Engineer: What is the target?

Analyst: A cytoplasmic protein from Bacillaceae, possibly one domain of it. The structures and binding changes discussed here are computational predictions, not observations.

Engineer: The target sequence is MDFEKKGDLLINGFGSSNGGHFEKVLINGKGTVNGDLQCRQFEINGAGTVNGRVESHSLEIKGHGKIAGDAVSEKMTIEGSGSVSGNVTPQSLRVSGTLSIGGNVNADEVKLQGKISVGGDCEAENFAAEGKFSIGGLLSAEHIHIQTFGDCKAKEIGGQTITVKEQKNVVMSLLKKVLSFTLQADVIEGDEITLENTKAKIVRGKNVTIGKNCEIGLVEYKDKFYVENNAIVTKHVQI

The starting 67-residue minibinder is DDEDDEEFEEFFEELEKEARKDPEAKSIKLYAKKDDNGNKFIFFFDDDGNQIQRRFVDPDDIKKMLR

Backbone model:
Amino acid sequence: MDFEKKGDLLINGFGSSNGGHFEKVLINGKGTVNGDLQCRQFEINGAGTVNGRVESHSLEIKGHGKIAGDAVSEKMTIEGSGSVSGNVTPQSLRVSGTLSIGGNVNADEVKLQGKISVGGDCEAENFAAEGKFSIGGLLSAEHIHIQTFGDCKAKEIGGQTITVKEQKNVVMSLLKKVLSFTLQADVIEGDEITLENTKAKIVRGKNVTIGKNCEIGLVEYKDKFYVENNAIVTKHVQI
Amino acid sequence: DDEDDEEFEEFFEELEKEARKDPEAKSIKLYAKKDDNGNKFIFFFDDDGNQIQRRFVDPDDIKKMLR
């Protein structure tokens, strides 16, 4: 904790900075930061590029933002379009636009209402998606709740509770007439698993419910296994 | 891109057509929007003008469905 008040970095036109330590960083025009940023508040309303690491209490992209490094924050909100080449480590991540991440995500909360692409692994305590995601490796969280409003995919999915369910309302009923989306993973493993609209090779859990529009190669369950109508499960084994 | 925009407009028109056919959905008003970053959304409003829902739409998913 420094005792010195930090100034602000405000870019309202075309500008650049070598980075540093600020109270607020606000990019309203076109800005480039050629170095690391540390601040309490970072907000991009125009077009911003940071060629370095960003560490802030809050990080918000309403316009177009690129970070060629890691991003660390308590609160990260993407409403426009964001790209982070490295790792993303927020306490809270909310994406209602588009976010591309080259590395890994480590968060407490992830709420997705747009599109996220993660090159590596995504770890959280709570992962809630009403949009599209592509995760190159493992999606891991204590609680995973997915509504497939875009094709979703991860190599593996692990958690304590995993729910992939279609919300029943008039908007979803209408959307289904013109769009069909699925979750795809090689392995889905957890304690309590409830799936709809999911394709997986292996589902492993204590209590497993396989619902409509699922196509599962093998289900391994410890306690309970239930299969609803219109589900395809090739093989199941109690373990 | 222009092809993505045309496909999004085509998808939106098909969705509006389906809404008019559905007695449960005919009172819902739909609005398509593209933001300054190219993100595409469909907004759903009730007949009082309240926003019920906002959905992100990826053009790549539309291409898969329209083929």

Where is the site?

Analyst: It spans a largely hydrophobic target helix, from Val170 to Val178, and neighboring strands and loops bearing glycines and charged residues.

Engineer: What do the binder substitutions N39W and F44N do?

Analyst: They are predicted to weaken binding sharply, leaving no reliable pose. In the parent sequence, loop-adjacent strand residue Asn39 hydrogen-bonds to the target's Gly80 backbone and Thr98, while Phe44 rests on target Val171 and Leu175. Tryptophan may be too bulky, and asparagine too polar.

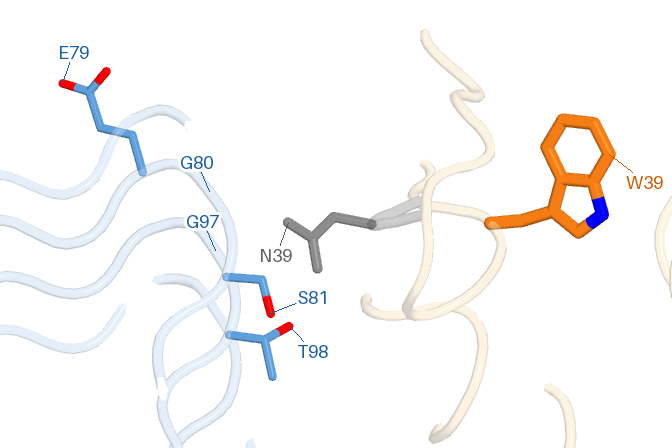
N39W overlaid on the parent's pose near target Gly80 and Thr98, with old side chains gray, new ones orange and target residues blue. In every panel, a dashed line is a polar contact in that particular model; the text goes by what most predictions agree on, which may be fewer bonds.

Engineer: And F44V, R55S and D58N?

Analyst: Predicted binding weakens greatly, with no credible pose. Valine shrinks the hydrophobic side chain at 44. The other substitutions remove charges that pair strand residue Arg55 with target Glu130, and loop residue Asp58 with target Lys115 and Lys132.

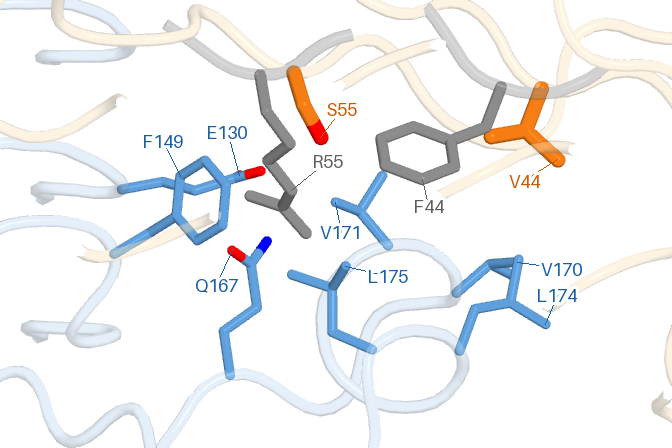
R55S and F44V near target Glu130, Phe149 and Val171.

Engineer: What about L15E, F44L and D58F?

Analyst: These are predicted to weaken binding severely, and the pose becomes uncertain. Leu15, in the binder's first helix, lies against target Leu174 and Leu175, where a charge is probably costly. Phe58 cannot form salt bridges, and Leu44 offers less surface.

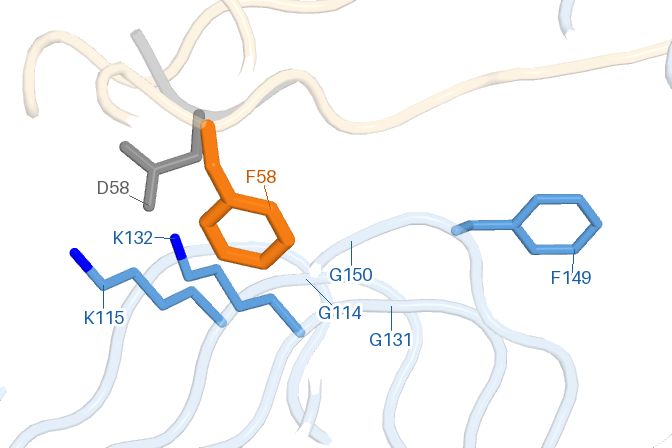
D58F overlaid on the parent's pose near target Lys115 and Lys132.

Engineer: How do E18D, D22L and N39R fare?

Analyst: Binding is predicted to weaken greatly, without a dependable pose. The parent's Glu18 touches target Lys177, and Asp22 forms a salt bridge with it. Leucine cannot keep that bridge, and arginine may crowd Asn39's spot.

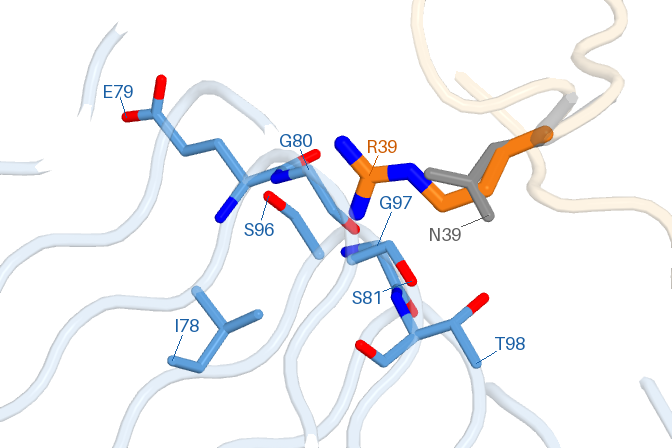
N39R overlaid on the parent's pose near target Gly80 and Thr98.

Engineer: What happens with E24M, R55Q and F56T?

Analyst: The prediction is much weaker binding and no trustworthy pose. Glu24 only grazes target Val170, so the strand substitutions seem likelier causes. Arg55 contacts target Glu130 and Phe149, and Phe56 covers target Gly114 and Lys115; both replacements are smaller and polar.

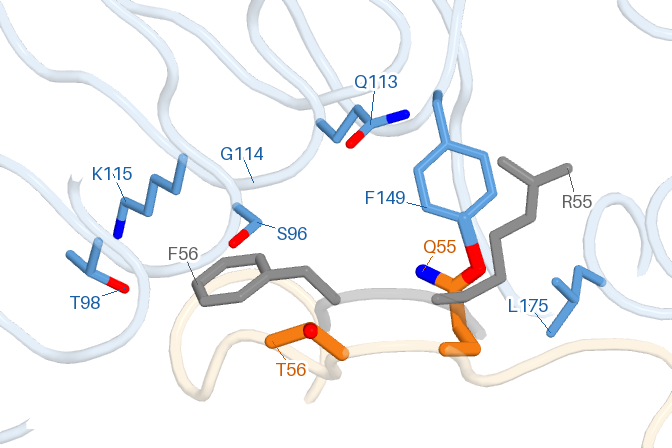
R55Q and F56T near target Gly114, Lys115 and Phe149.

Engineer: And E24S, N39Y and D61V?

Analyst: They are predicted to weaken binding markedly, with no settled pose. Tyrosine may not fit Asn39's hydrogen-bonding site, while valine gives up the salt bridge from Asp61, in the second helix, to target Lys132.

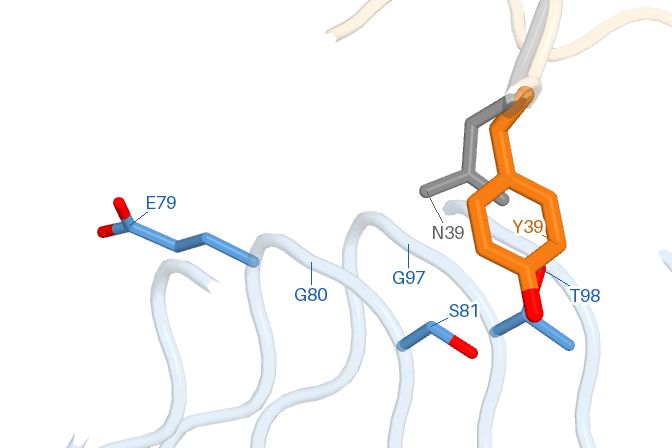
N39Y overlaid on the parent's pose near target Gly80 and Thr98.

Engineer: What do L30M, Q53M and K64F change?

Analyst: Predicted binding stays about level, so the parent sequence stands. Met30, like leucine, just brushes target Leu174. Met53 keeps glutamine's contact with target Val171 and adds Phe149 and Met172. Phe64 trades a salt bridge with target Asp151 for packing on Val178, Leu179 and Ser180, and binder Asn39 loses its Gly80 hydrogen bond. Gains and losses may cancel.

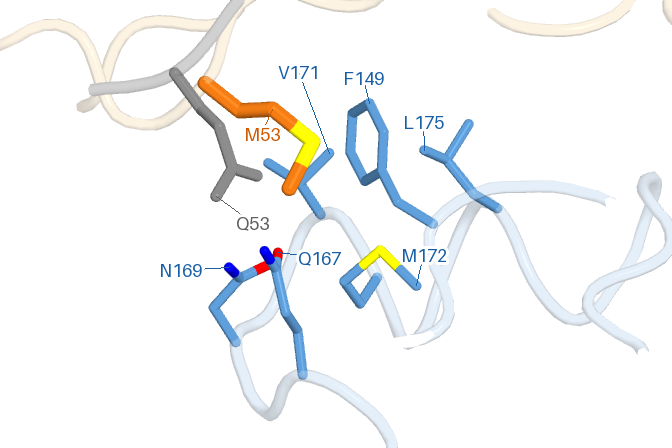
Q53M near target Phe149, Val171 and Met172.

Engineer: How about E14D, A19D and D58N?

Analyst: A large weakening of binding is predicted, with no reliable pose. Glu14 is peripheral, but Ala19 sits against target Leu174, an unfavorable neighbor for aspartate. Asn58 again lacks the charge that pairs with the target's lysines.

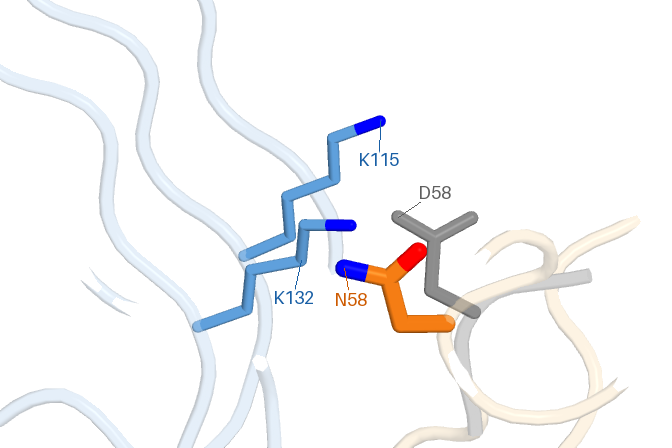
D58N overlaid on the parent's pose near target Lys115 and Lys132.

Engineer: And E14D with F44R and F56S?

Analyst: This set is predicted to weaken binding drastically, leaving the pose unresolved. Both aromatic contacts are replaced: arginine brings charge toward target Val171 and Leu175, and serine is probably too small to cover Gly114 and Lys115.

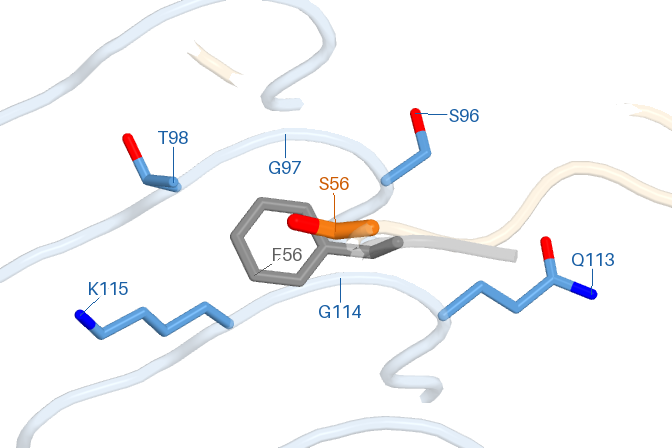
F56S near target Gly114 and Lys115.

Engineer: What follows from L15K, F56L and D58M?

Analyst: Modelled binding weakens steeply, again without a credible pose. Position 15's hydrophobic surroundings likely suit lysine no better than glutamate. Leu56 lacks the flat ring, and Met58 cannot form salt bridges.

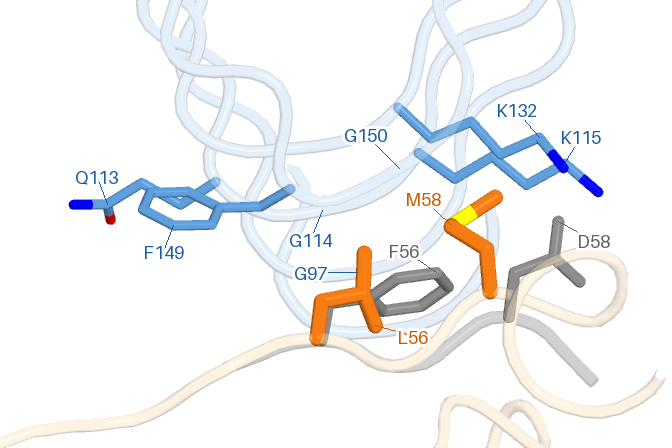
F56L and D58M overlaid on the parent's pose near target Gly114, Lys115 and Lys132.

Engineer: What about N37A, R55F and K64R?

Analyst: They are predicted to strengthen binding, and this becomes the parent sequence. Phe55 gives up the salt bridge to target Glu130 but keeps Phe149 and reaches Leu175, Leu179 and Phe181. With serine and glutamine both in weaker designs, this suggests the position rewards hydrophobic bulk. Arg64 retains the bridge to target Asp151 and adds a hydrogen bond to Ser180's backbone. Ala37 loses a hydrogen bond to target Gly63 but stays against Gly80 and Ser81. No single substitution can be credited.

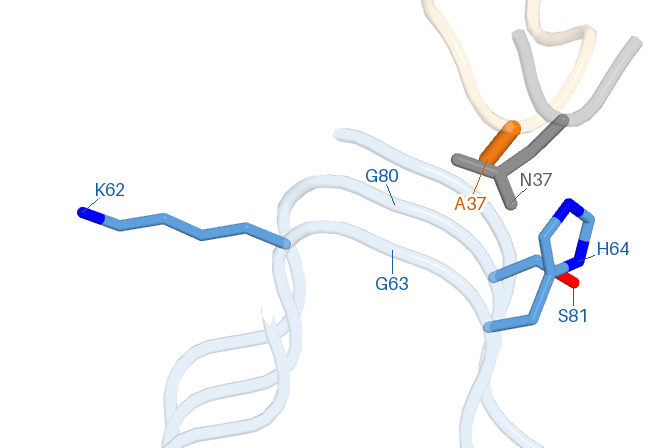
N37A near target Gly63, Gly80 and Ser81.

Engineer: And A37L, I52N and D60E?

Analyst: Binding is predicted to weaken. Leu37 shifts from target Gly80 and Ser81 to His64, and nearby binder Asn39 loses its Gly80 hydrogen bond, suggesting the larger side chain displaces the loop. Asn52 drops isoleucine's contact with target Val171, and position 60 loses a marginal one with Lys132.

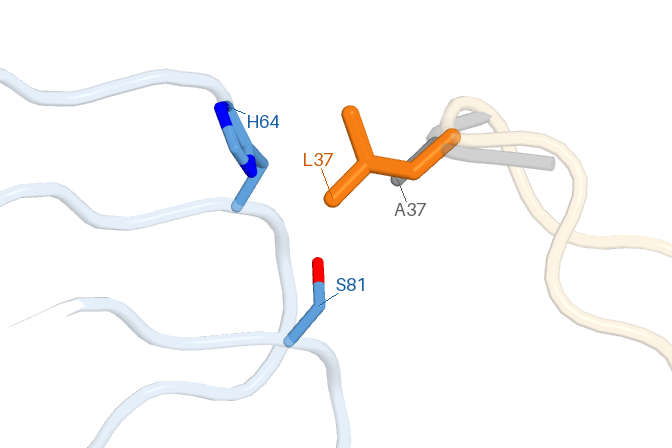
A37L near target His64 and Ser81, with the old binder overlaid on the new pose.

Engineer: How do A19L and D61E fare?

Analyst: They are predicted to weaken binding substantially. Leu19 still meets target Leu174, while Glu61 keeps the Lys132 salt bridge and adds a hydrogen bond to Asp151's backbone. Binder Asn39 and Arg64 lose hydrogen bonds to target Thr98 and Ser180, but Gln53 gains others, so the contacts do not explain so large a drop.

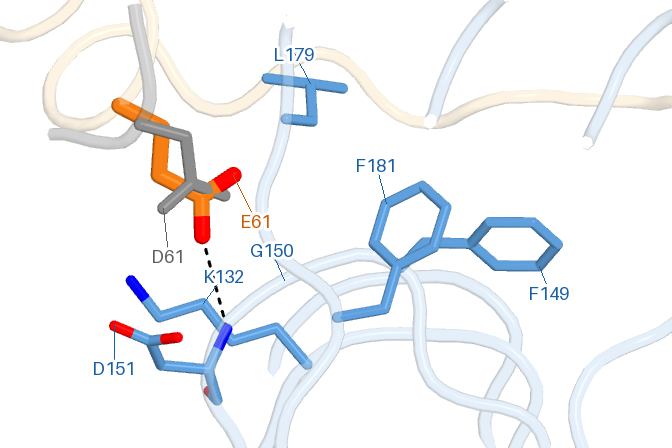
D61E near target Lys132 and Asp151.

Engineer: What do R20K, I28L and M65A do?

Analyst: Predicted binding strengthens, making this the parent sequence. Position 20 stays off the interface, Leu28 meets target Val170 as isoleucine does, and Ala65 touches target Leu179 where methionine touches Val178. Binder Arg64 loses its Ser180 hydrogen bond. These contacts offer no clear reason for the gain.

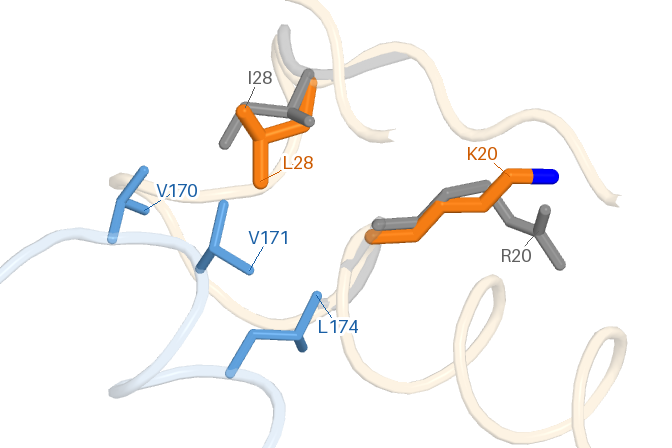
I28L and R20K, shown with target Val170, Val171 and Leu174.

Engineer: And F11Y, L28E and N39Y?

Analyst: A severe weakening of binding is predicted, with no dependable pose. Phe11 lies on target Val178 and Leu179, and Leu28 on Val170, so a hydroxyl and a charge arrive at hydrophobic contacts. Tyrosine again replaces the compact Asn39.

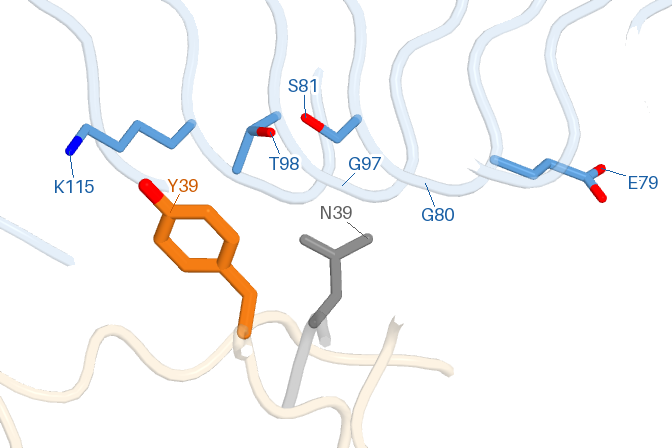
N39Y near target Gly80, Gly97 and Thr98.

Engineer: What happens with E18V and A25E?

Analyst: The pair is predicted to strengthen binding and is carried forward. The parent's Glu18 and Ala25 only skim the target helix. Val18 now settles against target Leu174 and Lys177. From the binder's loop, Glu25 reaches target Val170 and Leu174, hydrogen-bonds to the latter's backbone and forms a salt bridge with Lys177. The acid seems better placed here, though either substitution may contribute.

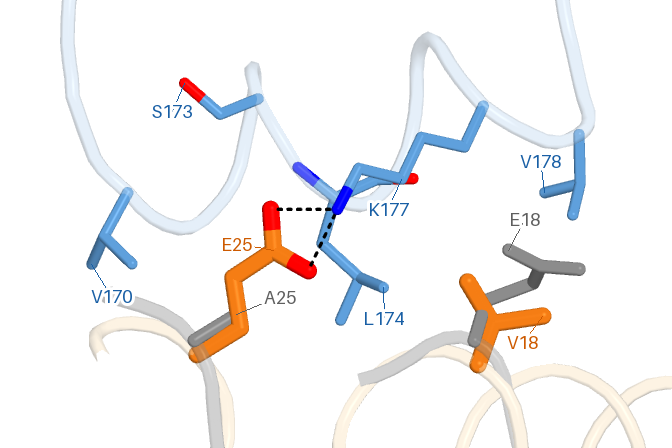
A25E and E18V near target Val170, Leu174 and Lys177.

Engineer: How about E14K and D35V?

Analyst: These are predicted to weaken binding, so the parent sequence stays. Lys14 gains only a glancing contact with target Val178, and Val35 loses aspartate's faint ones with Glu79 and Gly80. Binder Phe44 also loses touch with target Leu175, which may matter more.

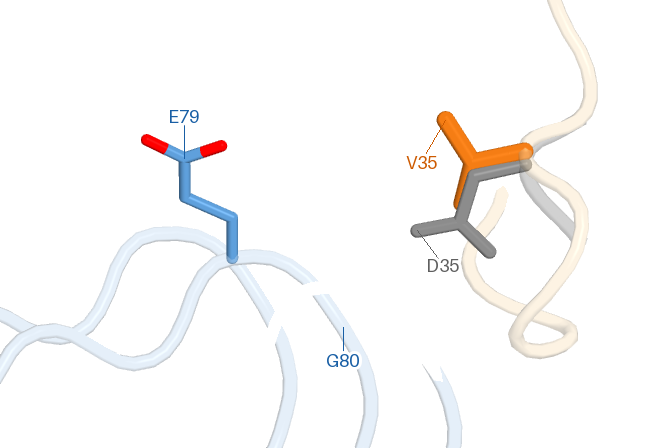
D35V near target Glu79 and Gly80.

Engineer: Which design is best overall?

Analyst: The one combining N37A, R55F, K64R, R20K, I28L, M65A, E18V and A25E. It has a confidently modelled interface and is predicted to bind far more strongly than the start.

Its sequence is DDEDDEEFEEFFEELEKVAKKDPEEKSLKLYAKKDDAGNKFIFFFDDDGNQIQRFFVDPDDIKRALR

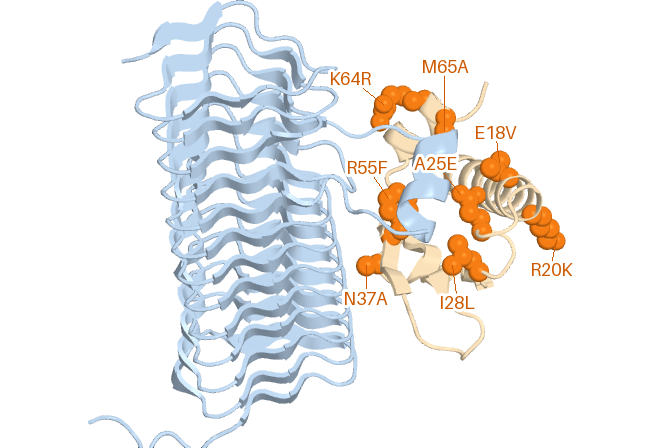
The final complex, with the target pale blue, the binder pale orange and side chains that differ from the start as orange spheres.

Engineer: What does this target want from a binder?

Analyst: The predictions favor hydrophobic cover for the target helix from binder Phe11, Leu15, Val18, Ala19, Leu28 and Phe44. Phe55 extends that cover to target Phe149 and Phe181, and Phe56 lies over Gly114 and Lys115.

Around this, they favor complementary charges: acids at binder positions 22 and 25 for target Lys177, Asp58 for Lys115 and Lys132, and a base at 64 for Asp151. Near target Gly80, they favor a small residue at 37 and hydrogen-bonding Asn39.

They disfavor bulk at 39, charge at 15, 19, 28 or 44, smaller side chains at 44 or 56, and neutralizing 58. Every round combines substitutions, so these preferences for individual positions remain inferences.